Substitutions in an antibody Fv directed at a Pseudomonas YebG family protein

The target is a YebG family protein from Pseudomonas: MAVEVLYRSTRDLETIFLDRKLADAHDQMLELAEVVGQVLEKNIPGLNENQAEEIGIFLARHRSIFAAAFKSNVEALAELK

The starting Fv, numbered sequentially along its heavy (HC) and light (LC) chains, is: VH: QVQLKQSDAELVKPGASVKISCKASGYTDDNTLLHWVKQKPEQGLDWIGYIVPAIDLIKYNEKFKDKVTLTADKSSSTASMHLNSLTSEDSAVYFCKRVDYYRDYWGQGTTLTVSS VL: DILMTQSHKFMSTSVGDRVSITCKASQDVGSHLAWYQQKPGRSPKVLIYSASKRATGVPDRFTGSGSGTDFTLTISNVQSEDLTDYFCQQSGSDHRTFGVGTKLELK

Folding the sequences together gives this model.
């Protein structure tokens, strides 16, 4: 007997996964995006809540690429161009 | 930016079948629900169902499950809605829509006219 | 199915007024509620998501409030372009449902 298990993101009800690891990674990405957005909104004058949210999500979705660039591999960012 | 481009308006006879397509351009996440919505003139919106392309998960509104078949082709970023056994009650504007990270994207709508 | 009730199909107002459109869900949807504006012949445009968050590019005269079952869209300083249709939509369940809409028209 086969049981299908679906994993819905707890932070984003518009996404569904068959793999728990992917759902957990999505929620972790959204958590990071939220915190980054909050830091940016607090520390950058003129940045509104929607802009901070957009930037946070973009950075968090590509976090491995940005991490490489922050260390020393600026050329990694070319993938995002 | 994400855009949803739907196929052109259709004029069809009762009893026929039709396919309405919705092609995404820009970055999209295939684990995100792609919804279909029906709007008849001067009436509200009726949710038809959704498909999750990454996993071929489909959920139908019970009202439409014998009328509609949803499919998706990830390689072309195109979702399709097939309507069968058309009647005048199926004449409406049909929308695809998705919500990516609280950004709401709608197709331009496809007008289906079923006339004898 | 979660029934979404908008108590007024039509509301009359004047430019410069403050108007509130209400939406009631038959079951608790938490904050999973959106407000849409739709002009004739156009696709719906989201104004408010997550009950109270204003979508990008939406003027701050539009505010959303409420949670659970009772939700309100408030338009302060109504402009002539605001005289159109407004729908609520819940996403607290897989089966999305919409309010029947409220048409805001000139008094």
């Amino acid at each position: 007997m086969a049981v299908e298990v679906l994993y819905r993101s707890t932070r984003d009800l518009e996404t569904i996964f068959l793999d728990r690891k992917l759902a957990d990674a999505h929620d972790q990405m959204l958590e990071l995006a939220e915190v980054v957005g909050q830091v940016l909104e607090k520390n950058i004058p003129g940045l509104n809540e929607n802009q901070a949210e957009e930037i946070g999500i973009f950075l968090a979705r590509h976090r491995s690429i940005f991490a490489a660039a922050f260390k020393s591999n600026v050329e990694a960012l070319a993938e995002l161009k | 930016q994400v855009q949803l481009k739907q196929s052109d308006a259709e004029l069809v006879k009762p009893g026929a079948s039709v396919k309405i397509s919705c092609k995404a351009s820009g970055y999209t996440d295939d684990n995100t629900l792609l919804h279909w919505v029906k709007q008849k003139p001067e009436q509200g919106l009726d949710w038809i169902g959704y498909i999750v392309p990454a996993i071929d998960l489909i959920k139908y509104n019970e009202k439409f499950k014998d009328k509609v078949t949803l499919t998706a082709d990830k390689s072309s970023s195109t979702a399709s809605m097939h309507l069968n056994s058309l009647t005048s009650e199926d004449s409406a504007v049909y929308f695809c829509k998705r919500v990516d990270y609280y950004r709401d994207y709608w197709g331009q709508g496809t007008t289906l006219t079923v006339s004898s | 199915d979660i029934l979404m009730t908008q108590s007024h199909k039509f509301m009359s107002t004047s430019v410069g007024d403050r108007v509130s459109i209400t939406c009631k869900a038959s079951q608790d949807v938490g904050s999973h509620l959106a407000w849409y504006q739709q002009k004739p012949g156009r696709s719906p445009k989201v104004l408010i998501y997550s009950a109270s968050k204003r979508a990008t590019g939406v003027p701050d005269r539009f505010t959303g409030s409420g949670s659970g079952t009772d939700f309100t869209l408030t338009i302060s300083n109504v402009q002539s372009e605001d005289l159109t249709d407004y729908f609520c939509q819940q996403s607290g369940s897989d089966h999305r449902t919409f309010g029947v809409g409220t048409k805001l028209e000139l008094k």

All structures and effects on binding described here are predicted by computation, and none has been measured.

Step 1 introduces HC L57Y and HC Y102F. HC L57 rests against target L6 and I16, and HC Y102 hydrogen-bonds to the R11 backbone (residues without a chain label are the target's). The pair is expected to enhance affinity and becomes the template, the design on which later steps build. HC Y57 keeps both partners, while HC F102 exchanges the hydrogen bond for contact with L30. Added nonpolar packing may help, though the two effects cannot be separated.

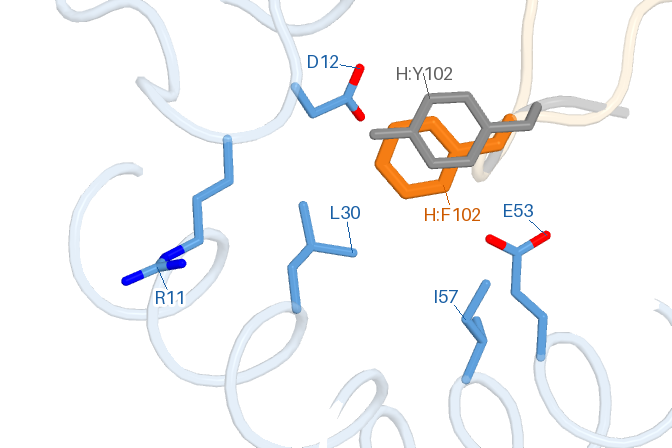
HC Y102F, with the old side chain gray, the new one orange, and target R11, D12, L30, E53 and I57 blue. Dashes in these pictures mark polar contacts in a single prediction; the description keeps to bonds found in a majority of the models.

Step 2 combines HC R103Q with LC H32Y. The arginine bonds to the N50 backbone and forms a salt bridge with E53, and the histidine lies against L13. Predicted affinity falls sharply. LC Y32 still meets L13, but HC Q103 makes no lasting contact, suggesting that a shorter, neutral side chain cannot hold this acidic helix.

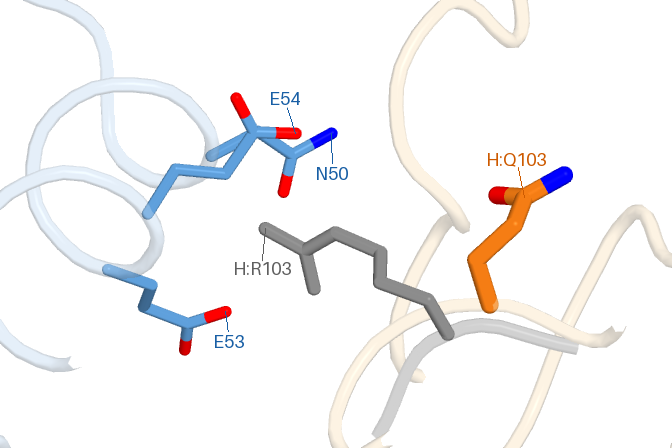
HC R103Q beside target N50, E53 and E54.

In step 3, HC V99Y alters a contact with E14, and HC Y101Q replaces a ring lying across H26, M29, I57 and R61. A large reduction in affinity is expected. HC Q101 retains I57 and hydrogen-bonds to R61 but leaves H26 and M29, probably covering the helices too thinly. HC Y99 stays on E14, while HC R103 loses N50 and E53.

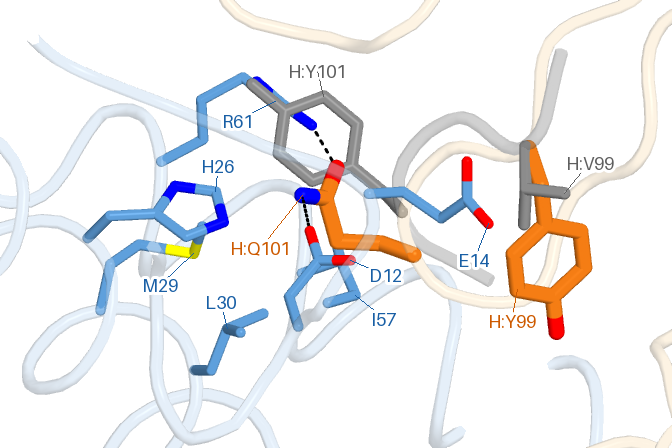
HC Y101Q and HC V99Y among target residues including E14, H26, M29, I57 and R61.

Step 4 tests HC Y50K and LC R54E. The tyrosine touches I16, and the arginine's backbone hydrogen-bonds to N50. These substitutions are expected to reduce affinity greatly. Neither new residue engages the target steadily. Lysine is plausibly a poor neighbor for nonpolar I16, and glutamate may be unwelcome near the helix bearing E53 and E54.

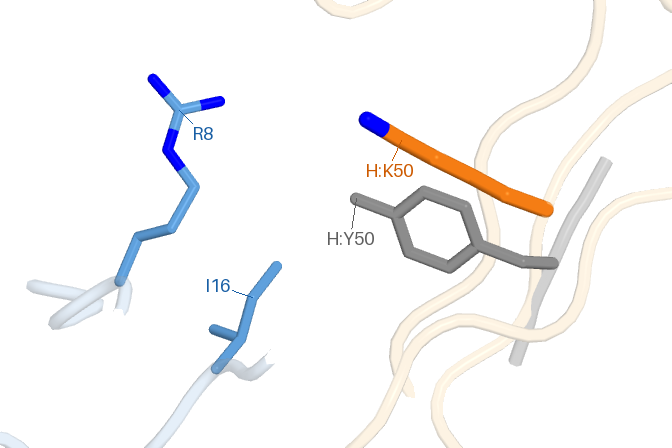
HC Y50K with target R8 and I16.

Step 5 makes HC T32S, where threonine grazes E14 and T15, and HC V99N, where valine sits against E14. Modelled affinity is much lower. Both positions keep their contacts, but HC Y27 loses its hydrogen bond to R61, and HC R103 moves from N50 and E53 to E54. The local contacts do not explain the loss.

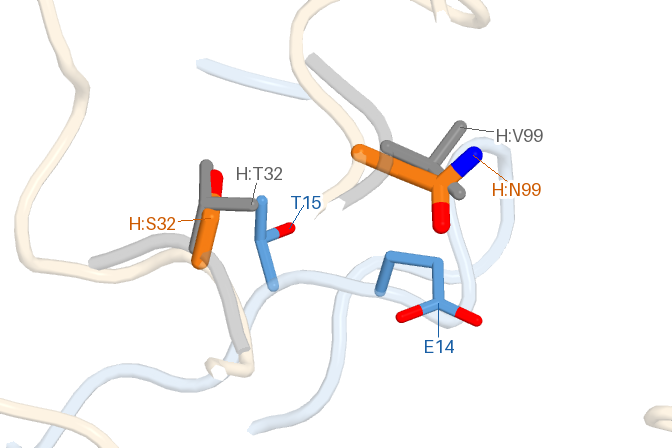
HC T32S and HC V99N near target E14 and T15.

Step 6 brings together HC D29Y, HC N31H and LC A55G. The aspartate has no stable partner, the asparagine bonds to the I16 backbone and touches F17, and the alanine brushes N50. The set is expected to enhance affinity, and all three enter the template. HC Y29 now lies against T15, F17 and H26. HC H31 keeps F17 and the main-chain pairing with I16 but lacks the side-chain bond, and LC G55 remains marginal. The new aromatic contact is a plausible, though not isolated, cause.

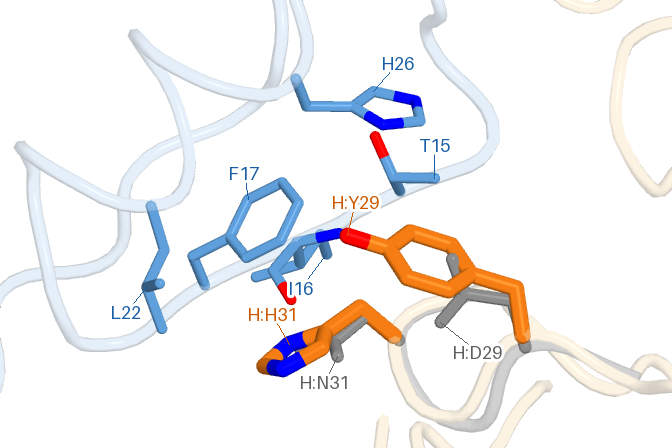
HC N31H and HC D29Y with target T15, I16, F17, L22 and H26.

Step 7 replaces two valines through HC V52Y and HC V99N, the first touching I16 and the second E14. Affinity is predicted to drop steeply. The complex cannot be modelled with confidence, so the new contacts are unknown. Tyrosine might crowd I16, but HC V99N also accompanies the loss in step 5.

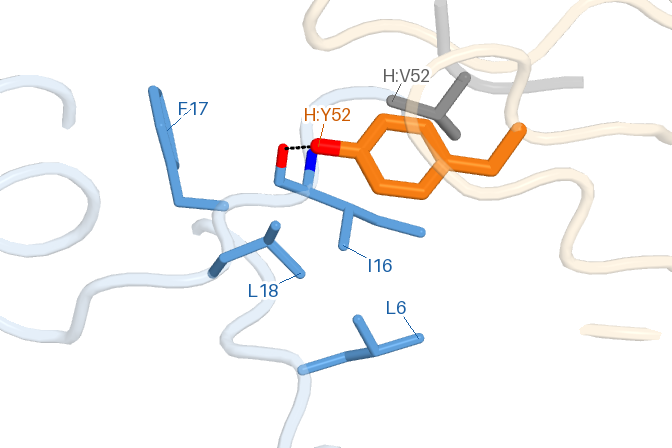
HC V52Y with target L6, I16, F17 and L18.

Step 8 pairs HC L33R with HC F102W. The leucine shares a main-chain hydrogen bond with E14 and lies along E14, T15 and I16, while the phenylalanine now touches D12, L30 and I57. The expected result is a large reduction in affinity. HC R33 keeps the main-chain bond and adds a bond to the L13 backbone, but brings positive charge close to R8, a likely repulsion. HC W102 retains L30 and trades D12 and I57 for E53 and the R11 backbone.

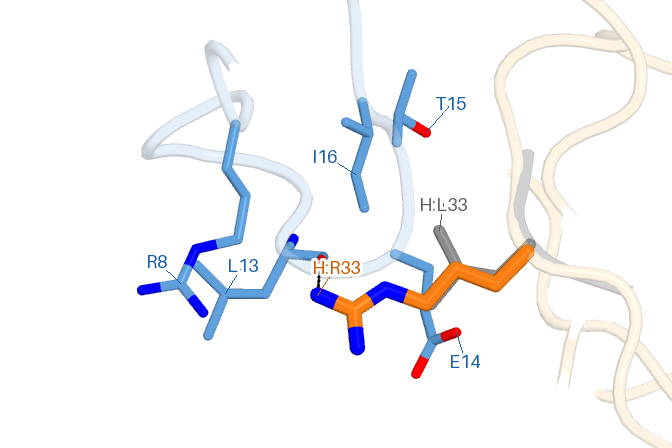
HC L33R beside target R8 and L13 through I16.

Step 9 comprises HC T32V, HC L34Q and LC S31K. Only the threonine reaches the target, lightly, at E14 and T15. Affinity is expected to stay about the same, and the template is unchanged. The replacements are equally peripheral, which probably accounts for the lack of effect. Elsewhere, HC F102 gains E53 and LC T56 loses a hydrogen bond to N50.

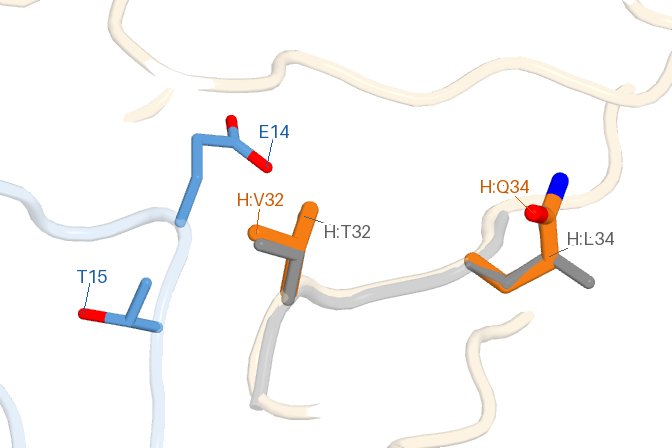
HC T32V and HC L34Q with target E14 and T15.

Step 10 applies HC T28V, at a position without a steady partner, and HC L33P, at the leucine lining E14 through I16. Together they are expected to reduce affinity severely. HC V28 remains unengaged, and HC P33 touches only E14, without the main-chain bond. Proline has no amide hydrogen to donate, so it probably breaks the pairing with this target loop.

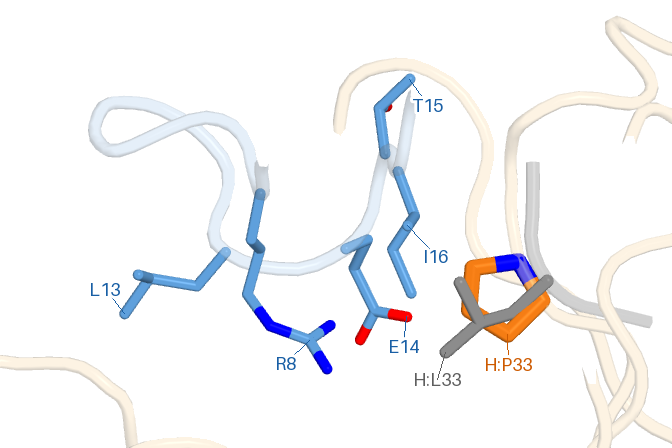
HC L33P beside target R8 and L13 through I16.

Step 11 joins HC R103Q, LC S91G and LC D94E. In this template the arginine bonds to N50 and pairs with E53 and E54, the serine skims L13 and E14, and the aspartate pairs with R8. Computed affinity declines markedly. LC E94 preserves its salt bridge and LC G91 still skims L13, whereas HC Q103 disengages. As in step 2, the missing positive charge is the likeliest cause.

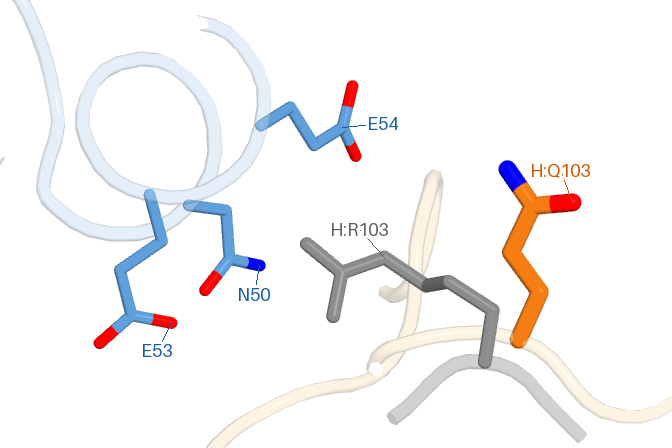
HC R103Q with target N50, E53 and E54.

In step 12 the substitutions are HC L33A, HC F102H and LC S91M. The leucine covers E14 through I16, the phenylalanine meets D12, L30 and I57, and the serine just reaches L13 and E14. Much weaker binding is predicted. HC A33 retains only the main-chain bond, HC H102 swaps its packing for a hydrogen bond to E53, and LC M91 finds no partner. Hydrogen bonds apparently do not make up for the lost nonpolar surface.

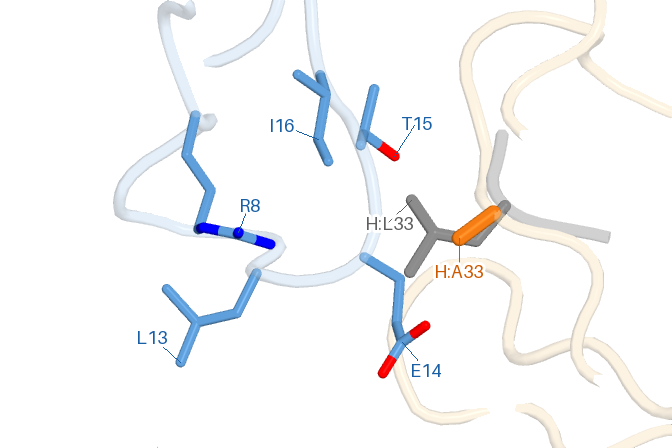
HC L33A beside target R8 and L13 through I16.

Step 13 makes HC Y29F and the reversion HC H31N. The tyrosine contacts T15, F17 and H26, and the histidine engages I16 and F17. This is expected to reduce affinity substantially. HC N31 recovers its extra bond to the I16 backbone, but HC F29 has no persistent contact. The tyrosine hydroxyl may help seat the ring, although no hydrogen bond to the target is seen for it.

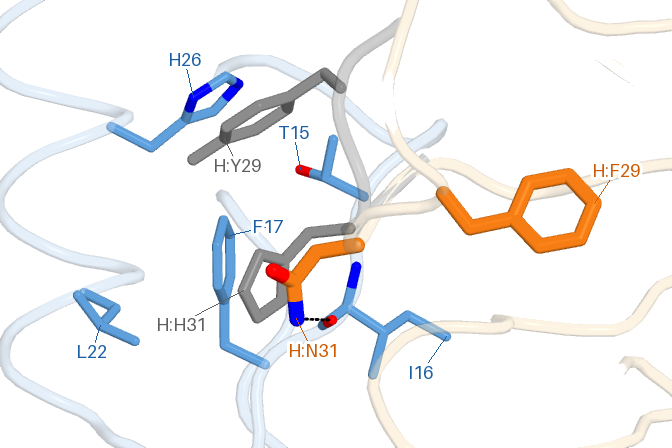
HC H31N and HC Y29F with target T15, I16, F17, L22 and H26.

Step 14 introduces HC Y29W, at the same contact with T15, F17 and H26, and LC D94G, at the salt bridge with R8. Predicted affinity lies far below the template's. HC W29 does not settle on the target, and LC G94 scarcely reaches R8. A poor fit of the larger ring and loss of the charge pair could both contribute.

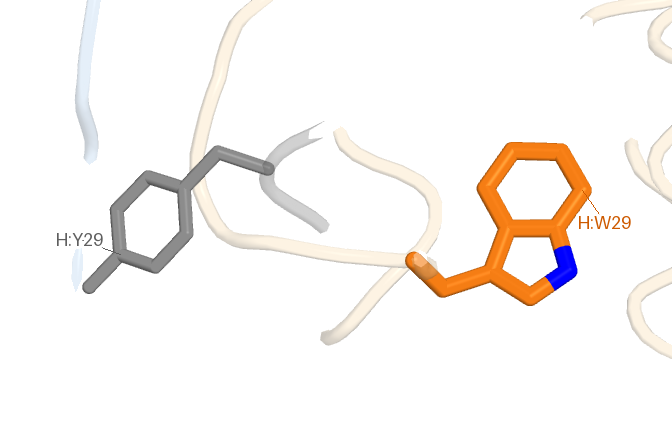
HC Y29W, with the old binder overlaid on the new pose and no target residue near enough to draw.

Step 15 couples HC Y29F with HC Y50M. The first tyrosine covers T15, F17 and H26, and the second touches I16 and here hydrogen-bonds to R8. A large loss of affinity is expected. Neither replacement holds a steady contact. Phenylalanine has now disengaged in two settings, suggesting that aromatic character alone is insufficient at HC position 29.

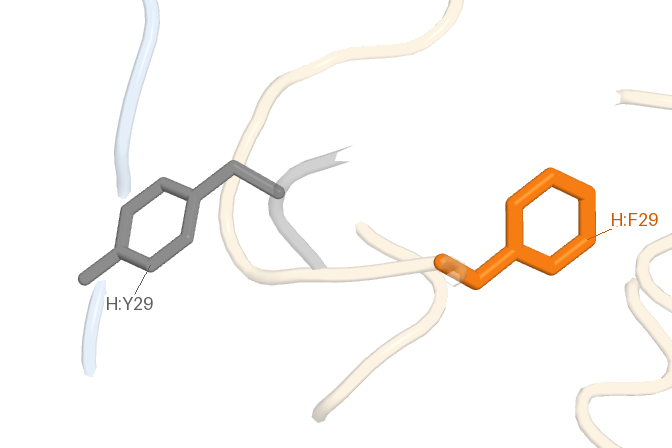
HC Y29F, with the old binder superposed on the new pose and no target residue within drawing range.

Step 16 tests HC T32V and HC D100Q. The threonine lightly touches E14 and T15, and the aspartate has no regular partner. The pair is expected to enhance affinity and is carried into the template. Neither new residue adds a contact, and the shifts elsewhere match step 9, so contacts do not explain the gain. Removing a negative charge from a loop facing acidic target residues may help, but HC D100Q is not tested alone.

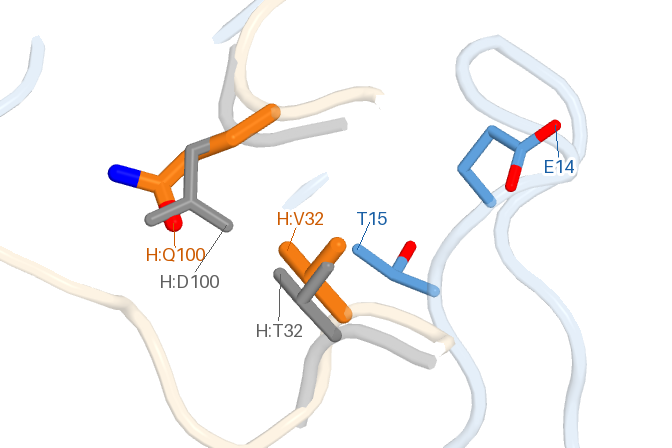
HC T32V and HC D100Q with target E14 and T15.

Step 17 combines HC R103G with LC H95P. The arginine holds N50, E53 and E54, while the histidine has no stable target contact. Affinity is expected to be greatly reduced. Neither new residue engages the target, and HC Y29 also loses F17 and H26. As with glutamine at HC position 103, the lost salt bridges offer a likely explanation.

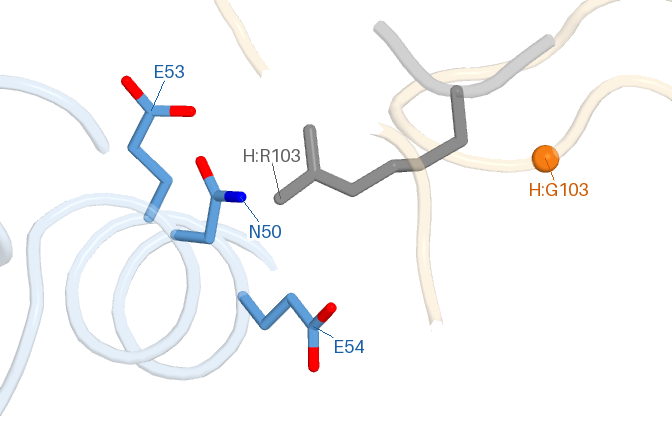
HC R103G beside target N50, E53 and E54.

Step 18 makes HC V32L, where valine grazes E14 and T15, and LC H32Y, where histidine rests on L13. The prediction is a steep fall in affinity. HC L32 gains firmer contact with T15 and LC Y32 stays on L13, while HC R103 packs less closely with E54. These small shifts hardly explain the result, though either larger side chain may strain the fit.

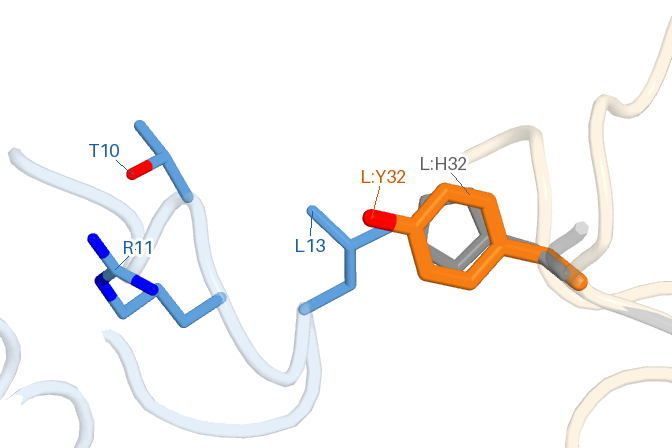
LC H32Y with target T10, R11 and L13.

The best design is the template from step 16, which is expected to have far higher affinity than the starting Fv. It carries HC D29Y, HC N31H, HC T32V, HC L57Y, HC D100Q, HC Y102F and LC A55G: VH: QVQLKQSDAELVKPGASVKISCKASGYTYDHVLLHWVKQKPEQGLDWIGYIVPAIDYIKYNEKFKDKVTLTADKSSSTASMHLNSLTSEDSAVYFCKRVQYFRDYWGQGTTLTVSS VL: DILMTQSHKFMSTSVGDRVSITCKASQDVGSHLAWYQQKPGRSPKVLIYSASKRGTGVPDRFTGSGSGTDFTLTISNVQSEDLTDYFCQQSGSDHRTFGVGTKLELK

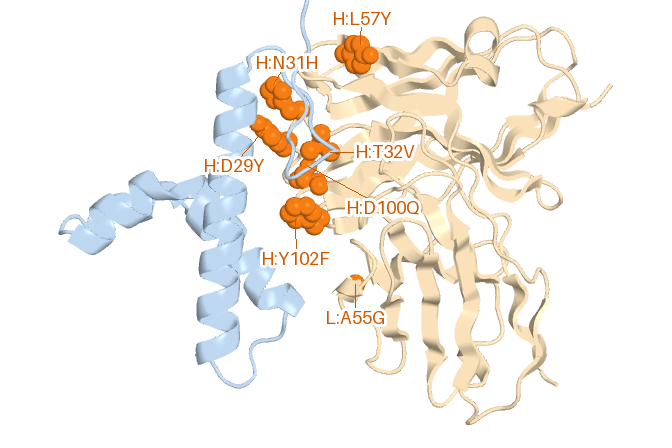
The final complex, with the target pale blue, the binder pale orange and side chains that differ from the start as orange spheres.

The predictions favor a binder that holds both the target's loop and its helices, although grouped substitutions make each positional preference an inference. Along the loop, HC H31 and HC L33 pair with the main chain of I16 and E14, and uncharged, largely nonpolar side chains at HC positions 33, 50, 52 and 55 surround I16. HC V99, HC H35 and LC R96 enclose E14, and an acid at LC position 94 meets R8. Toward the helices, the favored residues are tyrosines at HC positions 29 and 101, phenylalanine at HC 102 against L30 and I57, and arginine at HC 103 for E53 and E54. The predictions disfavor removing that arginine, replacing those rings even with other aromatics, and placing proline, alanine or arginine at HC position 33. Designs that replace HC Y50 or HC V99, or carry LC H32Y, are likewise predicted to bind much more weakly.